The target was a META domain-containing protein from Hydrogenimonas, possibly a single domain of it, and the binder was a 114-residue nanobody.

Target sequence: MLKMFLAGCVAILYFTGCAQQPKPVQHVVETVHIEGKRWQLMSFGNHAMVVPQNAWMLLHNERYEGFAGCNGLGGSYEKDGKTIHFAMDPHTMLACPDIKGENEFRKRLLEVDAYDFEDGMLVLKRNGEKSLLFMEFEK

Starting nanobody: QVQLVESGGGLVQAGGSLRLSCAASGSISSDGLMGWYRQAPGKQRELVAAINYYGNANYADSVKGRFTLSRDNAKNTVYLQMNSLKPEDTAVYYCNVILDGSYWGQGTQVTVSS

Co-folded model of the target and the binder:
Amino acid sequence: MLKMFLAGCVAILYFTGCAQQPKPVQHVVETVHIEGKRWQLMSFGNHAMVVPQNAWMLLHNERYEGFAGCNGLGGSYEKDGKTIHFAMDPHTMLACPDIKGENEFRKRLLEVDAYDFEDGMLVLKRNGEKSLLFMEFEK
Amino acid sequence: QVQLVESGGGLVQAGGSLRLSCAASGSISSDGLMGWYRQAPGKQRELVAAINYYGNANYADSVKGRFTLSRDNAKNTVYLQMNSLKPEDTAVYYCNVILDGSYWGQGTQVTVSS
């Protein structure tokens, strides 16, 4: 009866392969640290639209906060390796000269699916295309 | 067609100053993000400074406080003022429009002797 669970020990060899081998979940090689820093929006990728003058974000503990230009920016994010997705909290809609750029920033932020560090910039991407380019902002 | 012309490089002693200029022509918009990169022999190209339409500039840590980036939107030109130059600033300096990344200038050599 439990000799047939020696055939289950053959399955435990598959499972012992798991026990003697690391799980297939690889250690994440983190070479880029995006949390705890203020990121100033410098450019929209693939578009020749002027960014909002006062646009930035800070990511911390699965929350982000900042300013989209005239209105506050904030919500939650989920990050797994280089994959990242943003969700946005309700925000004010004060009228201002930068509202077009602000709306574009919010739209793109909700659409990004990945990030990378390129040429000293934080690059948020959608389907492999550069969408939002940031540099670290000094306070 | 976009054309970028860098100028102002040269040989300077450590502690000296140089001012680089980048004139953009063609369909390049002053609304774009412009910046300077540098590449030393055997090293990867690195971003030195970038400036947006409003004149908000950001700098690599290695040049903060020594380099100042400015722009003249009417002339479609950016300037990099480099003060307190060090031998490790020796590189070919390239101007670029960051939005597209495909508008590379010819580069200008900066050599800082000790």

The site comprised target strand residues, including Q40, M42, M121, K130 and M135, and neighbouring loops around G45–V51, D119 and E136–K139. Numbering runs sequentially along each chain, without an antibody scheme. All structures and binding outcomes here were predicted by computation, and none was measured. Each round altered the best design so far, called the template.

## Round 1: N56Q/L99Q

Binder N56 in CDR2 grazed target Q40, M42 and Q53, while L99 in CDR3 grazed H47. With both swapped for glutamine, the modelled interface improved, and this became the template. Q56 hydrogen-bonded to the target's V51 backbone, and Q99 lay near K130. In the shifted pose, binder D31, Y37 and N52 also bonded to the target backbone. Glutamine's longer reach at 56 may have helped, but neither swap was tested alone.

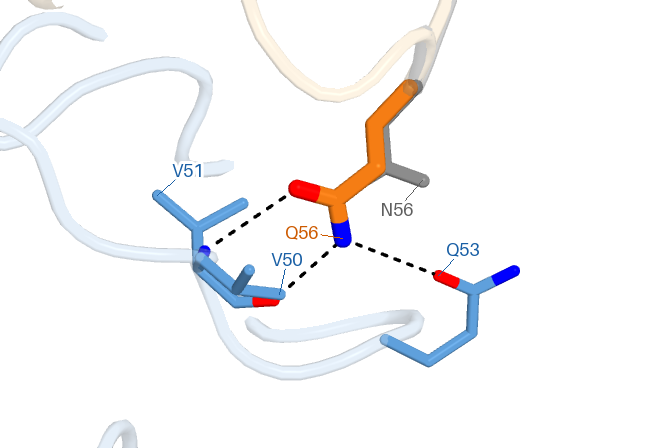
N56Q beside target V50, V51 and Q53, with the old binder overlaid on the new pose, the old side chain gray, the new one orange and the target blue. Throughout, dashed lines are the polar contacts of just the one model drawn; a bond that most other predictions lack is treated as absent in the text.

## Round 2: D31N/Y59D

Binder D31 in CDR1 bonded to the backbone of target N46, and Y59 in CDR2 brushed M135. The pair of swaps was predicted to be harmful. N31 rested against target V50 instead, D59 stayed marginal, and binder Y37 and N52 lost their backbone bonds. Those losses could explain the result.

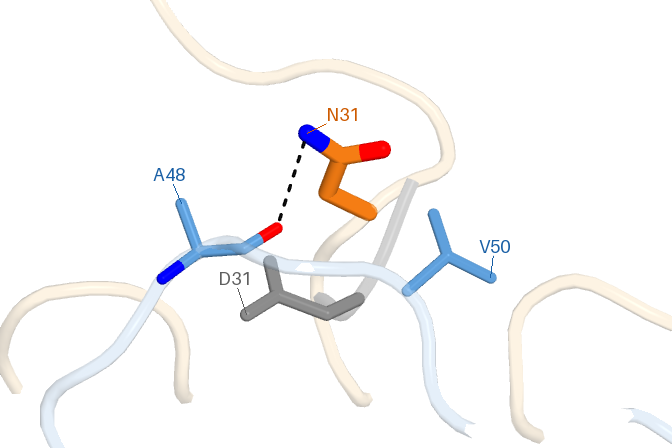
D31N near target A48 and V50, with the old binder overlaid on the new pose.

## Round 3: Q56Y/Y59R

Binder Q56 held the bond to target V51, whereas Y59 hardly met M135. Swapping both gave a predicted loss. Y56 leaned on target Q40 and N54, and R59 formed a salt bridge with E138. That bridge apparently could not offset the lost backbone bonds from binder positions 31, 52 and 56.

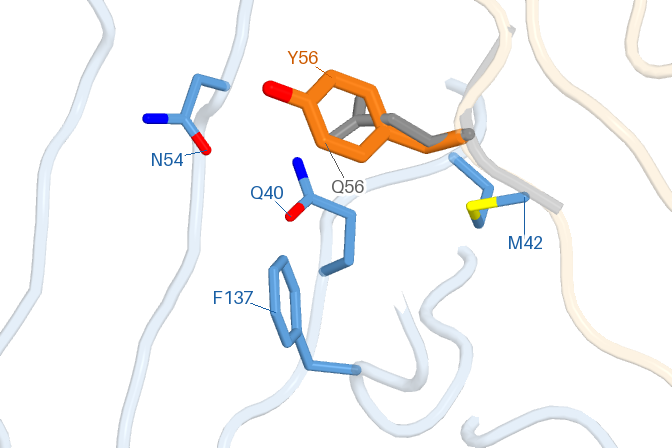
Q56Y among target Q40, M42, N54 and F137, with the old binder overlaid on the new pose.

## Round 4: N58F

Binder N58 in CDR2 hydrogen-bonded to target Q40 and lay against M42 and M135. With phenylalanine there, the modelled interface deteriorated. The ring contacted M42, M135 and F137 but could not bond to Q40, and binder Q56 lost its bond to V51. Added hydrophobic bulk seemed a poor trade for these polar contacts.

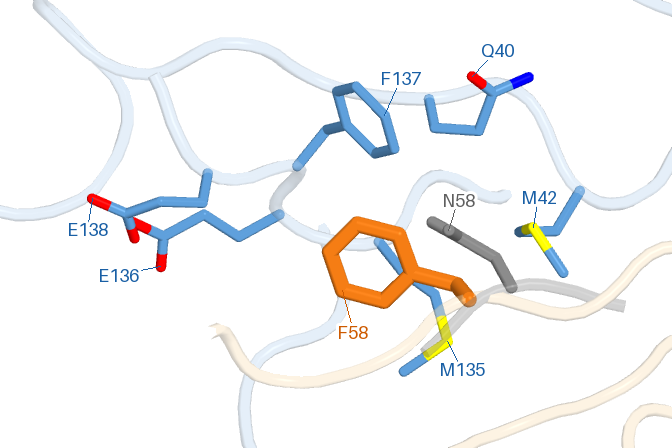
N58F with target Q40, M42, M135 and F137.

## Round 5: D31N

Binder D31, the partner of target N46, was now swapped alone. The result was a predicted loss. N31 bonded to the target's A48 backbone and touched V50, while binder N52 and Q56 lost their bonds as the pose moved. Aspartate's charged carboxylate, a strong hydrogen-bond acceptor, may have anchored this loop better than an amide.

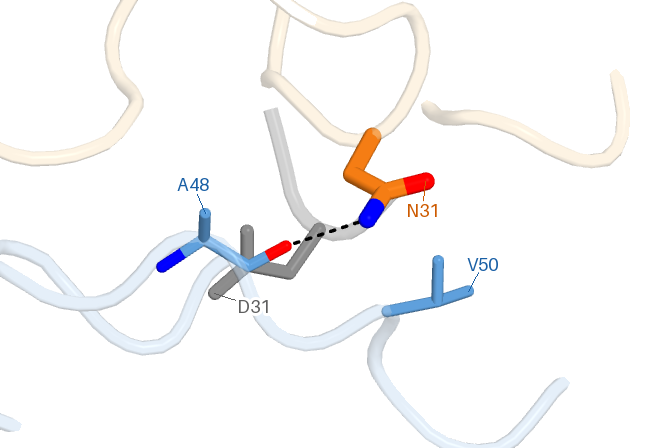
D31N alone near target A48 and V50, with the old binder overlaid on the new pose.

## Round 6: A57V/G101E

Binder A57 in CDR2 skimmed target M42, and G101 in CDR3 skimmed K130. Together the swaps were predicted to be harmful. V57 stayed peripheral, E101 found no lasting partner, and the bond from binder Q56 to V51 disappeared. Either swap might have disturbed its loop.

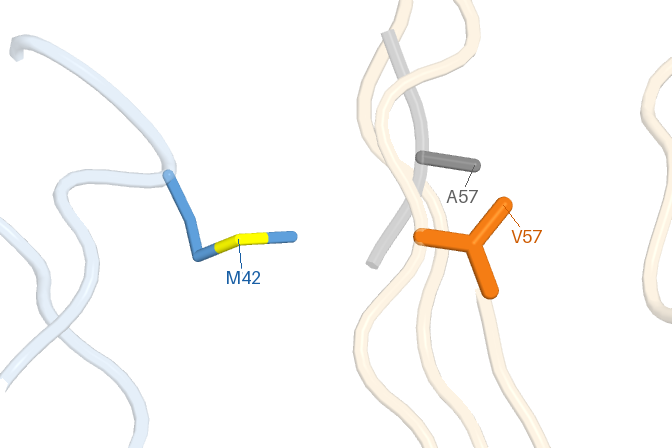
A57V beside target M42.

## Round 7: Q56K

Lysine replaced binder Q56, whose amide bonded to the target's V51 backbone. The modelled interface deteriorated sharply. K56 lay against target Q40 in a shifted pose, without that bond. As with tyrosine, the likely problem was losing an amide suited to pairing with exposed backbone.

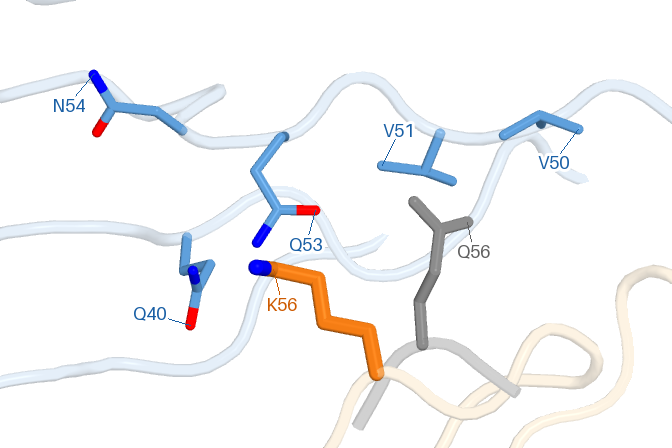
Q56K near target Q40, V50, V51, Q53 and N54.

## Round 8: A57P/I98V

Binder A57 lightly touched target M42, and I98 in CDR3 lightly touched M121, K130 and L133. The combination gave a predicted loss. P57 remained marginal, the shorter V98 no longer reached M121, and binder Q56 lost its backbone bond. The two swaps' effects could not be separated here.

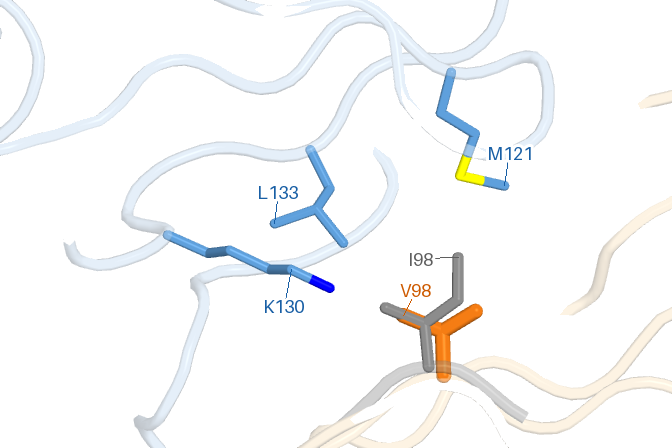
I98V facing target M121, K130 and L133.

## Round 9: N58S

Serine replaced binder N58, which bonded to target Q40 beside M42 and M135. The swap was predicted to be harmless but brought no gain, so the template stood. S58 kept the Q40 bond and both methionine contacts, suggesting that a small polar side chain sufficed.

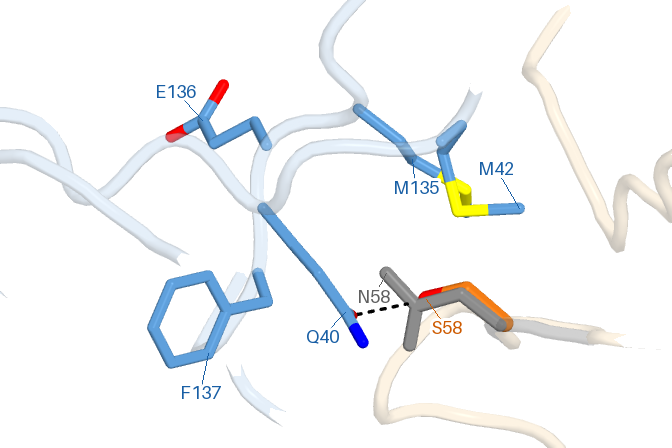
N58S with target Q40, M42 and M135.

## Round 10: L33N/I98T

Binder L33 in CDR1 sat against target M42 and M121, with I98 at the edge of the same patch. Making both polar produced a large predicted loss. The complex could no longer be modelled reliably, plausibly because the methionines had lost their hydrophobic partners.

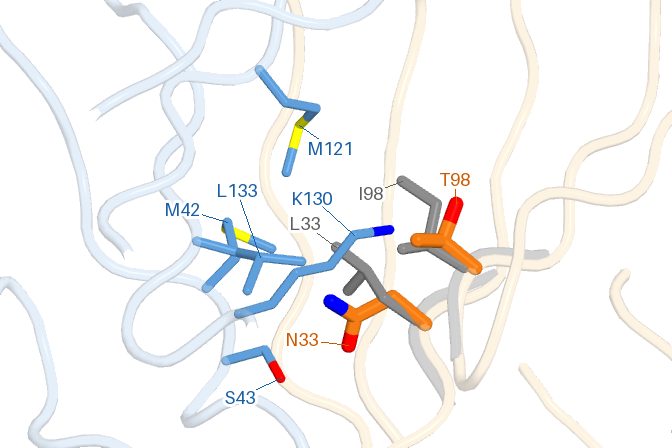
L33N/I98T overlaid on the template's pose, near target M42, S43, M121, K130 and L133.

## Round 11: L33T

Only binder L33, between target M42 and M121, was swapped. This was predicted to be very harmful, and again no dependable pose emerged. Changing position 33 was therefore enough on its own. Threonine, like asparagine, was probably too short and polar to cover the methionines.

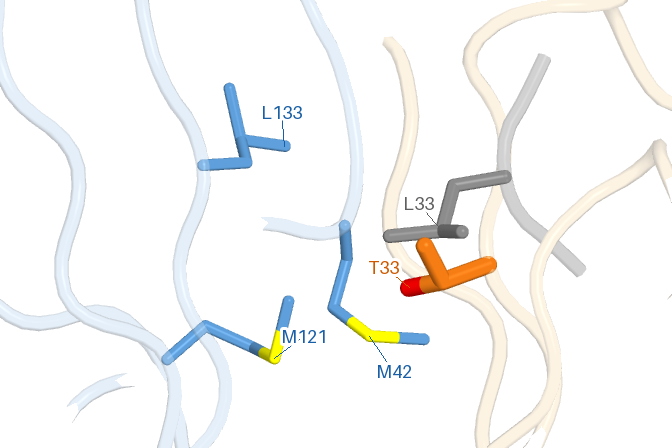
L33T near target M42, M121 and L133.

## Round 12: Y54F

Binder Y54 in CDR2 lay along target A48, M49 and V50 and hydrogen-bonded to the A48 backbone. Removing its hydroxyl gave a predicted gain and a new template. F54 kept the same neighbours without the bond. The ring seemed to be what mattered, and the hydroxyl may have cost more to strip of water than its bond repaid.

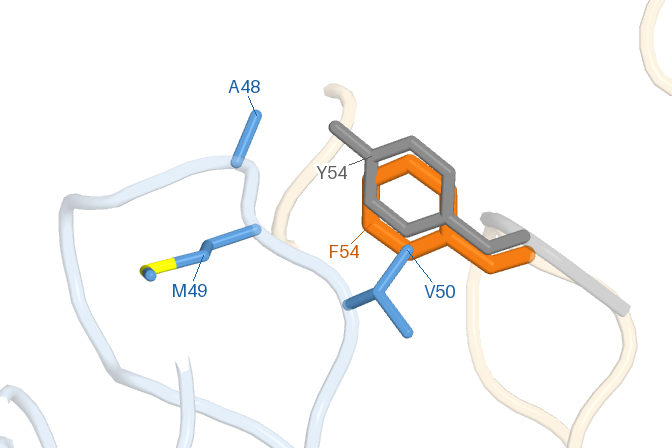
Y54F against target A48, M49 and V50.

## Round 13: A57P

Binder A57, barely in reach of target M42, became proline, this time with I98 intact and F54 present. The modelled interface improved, and the swap was carried forward. P57 made no steady contact, but the pose shifted: binder L33 reached target M135 and framework L47 reached F137. Binder Y37 left D119, and E46 approached the like-charged E138. Proline may have acted indirectly by stiffening CDR2. Round 8's loss might thus have come from I98V, although the templates differed.

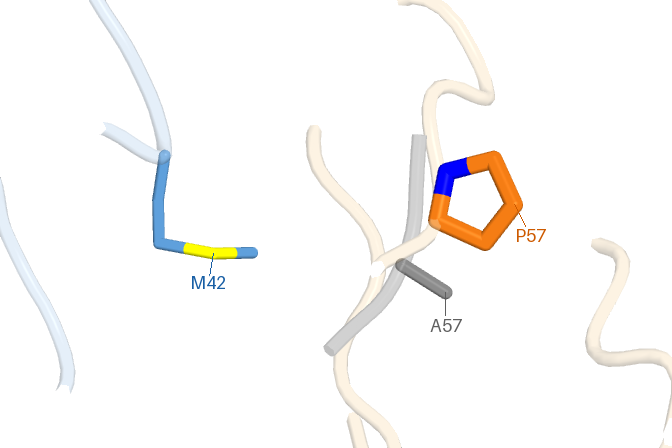
A57P near target M42.

## Round 14: S102T

Binder S102 in CDR3 hydrogen-bonded to target D119. Threonine brought a large predicted loss. T102 only grazed D119, and the new contacts with target M135 and F137 from binder L33 and L47 vanished. The extra methyl group may have kept the hydroxyl from its bonding position.

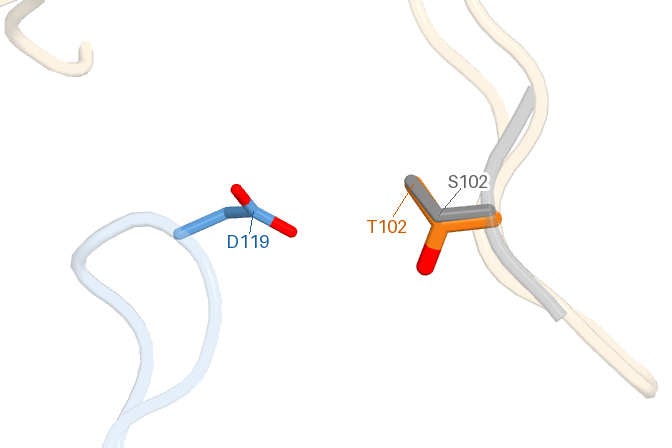
S102T beside target D119, with the old binder overlaid on the new pose.

## Round 15: F54Y

Binder F54, now resting on target H47, M49 and V50, was returned to tyrosine. The modelled interface deteriorated markedly. Y54 bonded to the M49 backbone but left H47, and the L33–M135 and L47–F137 contacts between binder and target were lost. As round 12 had suggested, the plain ring seemed to suit this loop better.

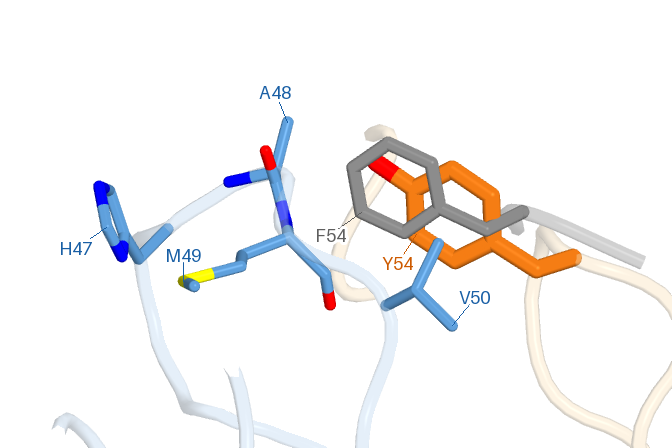
F54Y against target H47, A48, M49 and V50.

## Round 16: I28V

Binder I28 in CDR1 had no steady contact with the target. Shortening it was predicted to be very harmful. V28 made no steady contact either, yet the pose shifted much as in the previous two rounds. Direct contacts did not explain this, though I28 might have supported the shape of CDR1.

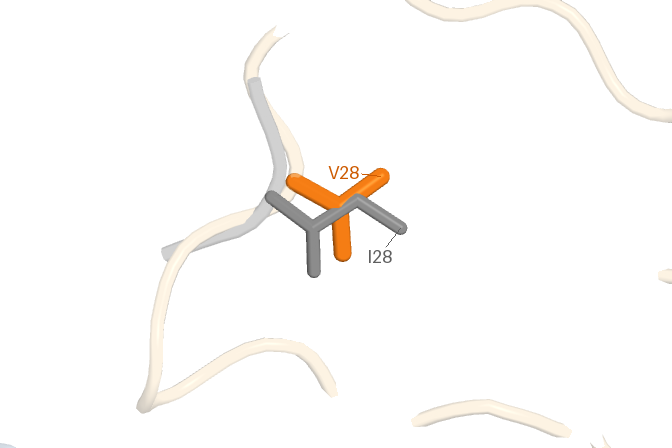
I28V with the old binder overlaid on the new pose and no target residue close enough to draw.

## Round 17: S102K

Lysine replaced binder S102, the hydrogen-bond partner of target D119. The outcome was a predicted loss. K102 formed salt bridges with target E118 and D119, but binder L33 and L47 again lost M135 and F137. Like threonine, lysine may have been too large for the template's pose, despite its complementary charge.

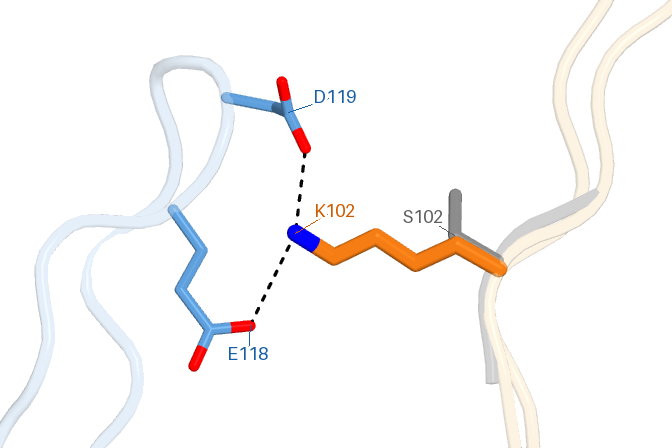
S102K with target E118 and D119, with the old binder overlaid on the new pose.

## What the predictions favored

The best design came from round 13 and carried Y54F/N56Q/A57P/L99Q, a large predicted gain over the start.

Final nanobody: QVQLVESGGGLVQAGGSLRLSCAASGSISSDGLMGWYRQAPGKQRELVAAINYFGQPNYADSVKGRFTLSRDNAKNTVYLQMNSLKPEDTAVYYCNVIQDGSYWGQGTQVTVSS

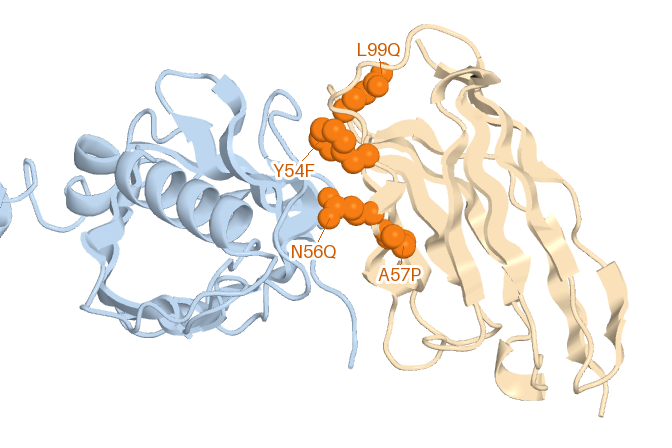
The final complex, with the target pale blue, the binder pale orange and side chains that differ from the start as orange spheres.

The predictions favored hydrophobic cover for target M42, M121, M135 and F137, supplied by binder L33, L47, A50 and I98, and a plain aromatic ring at binder 54 against H47, M49 and V50. Around that core they favored well-fitted polar groups: binder D31, N52 and Q56 for the backbones of target N46, M42 and V51, asparagine or serine at 58 for Q40, and serine at 102 for D119. Binder P57 and I28 appeared to matter indirectly.

The swaps to avoid were short polar residues at binder 33, asparagine at 31, tyrosine at 54, lysine at 56, bulk at 58 or 102, and valine at 28. New salt bridges brought no predicted gain when they came with a shifted pose and the loss of existing contacts.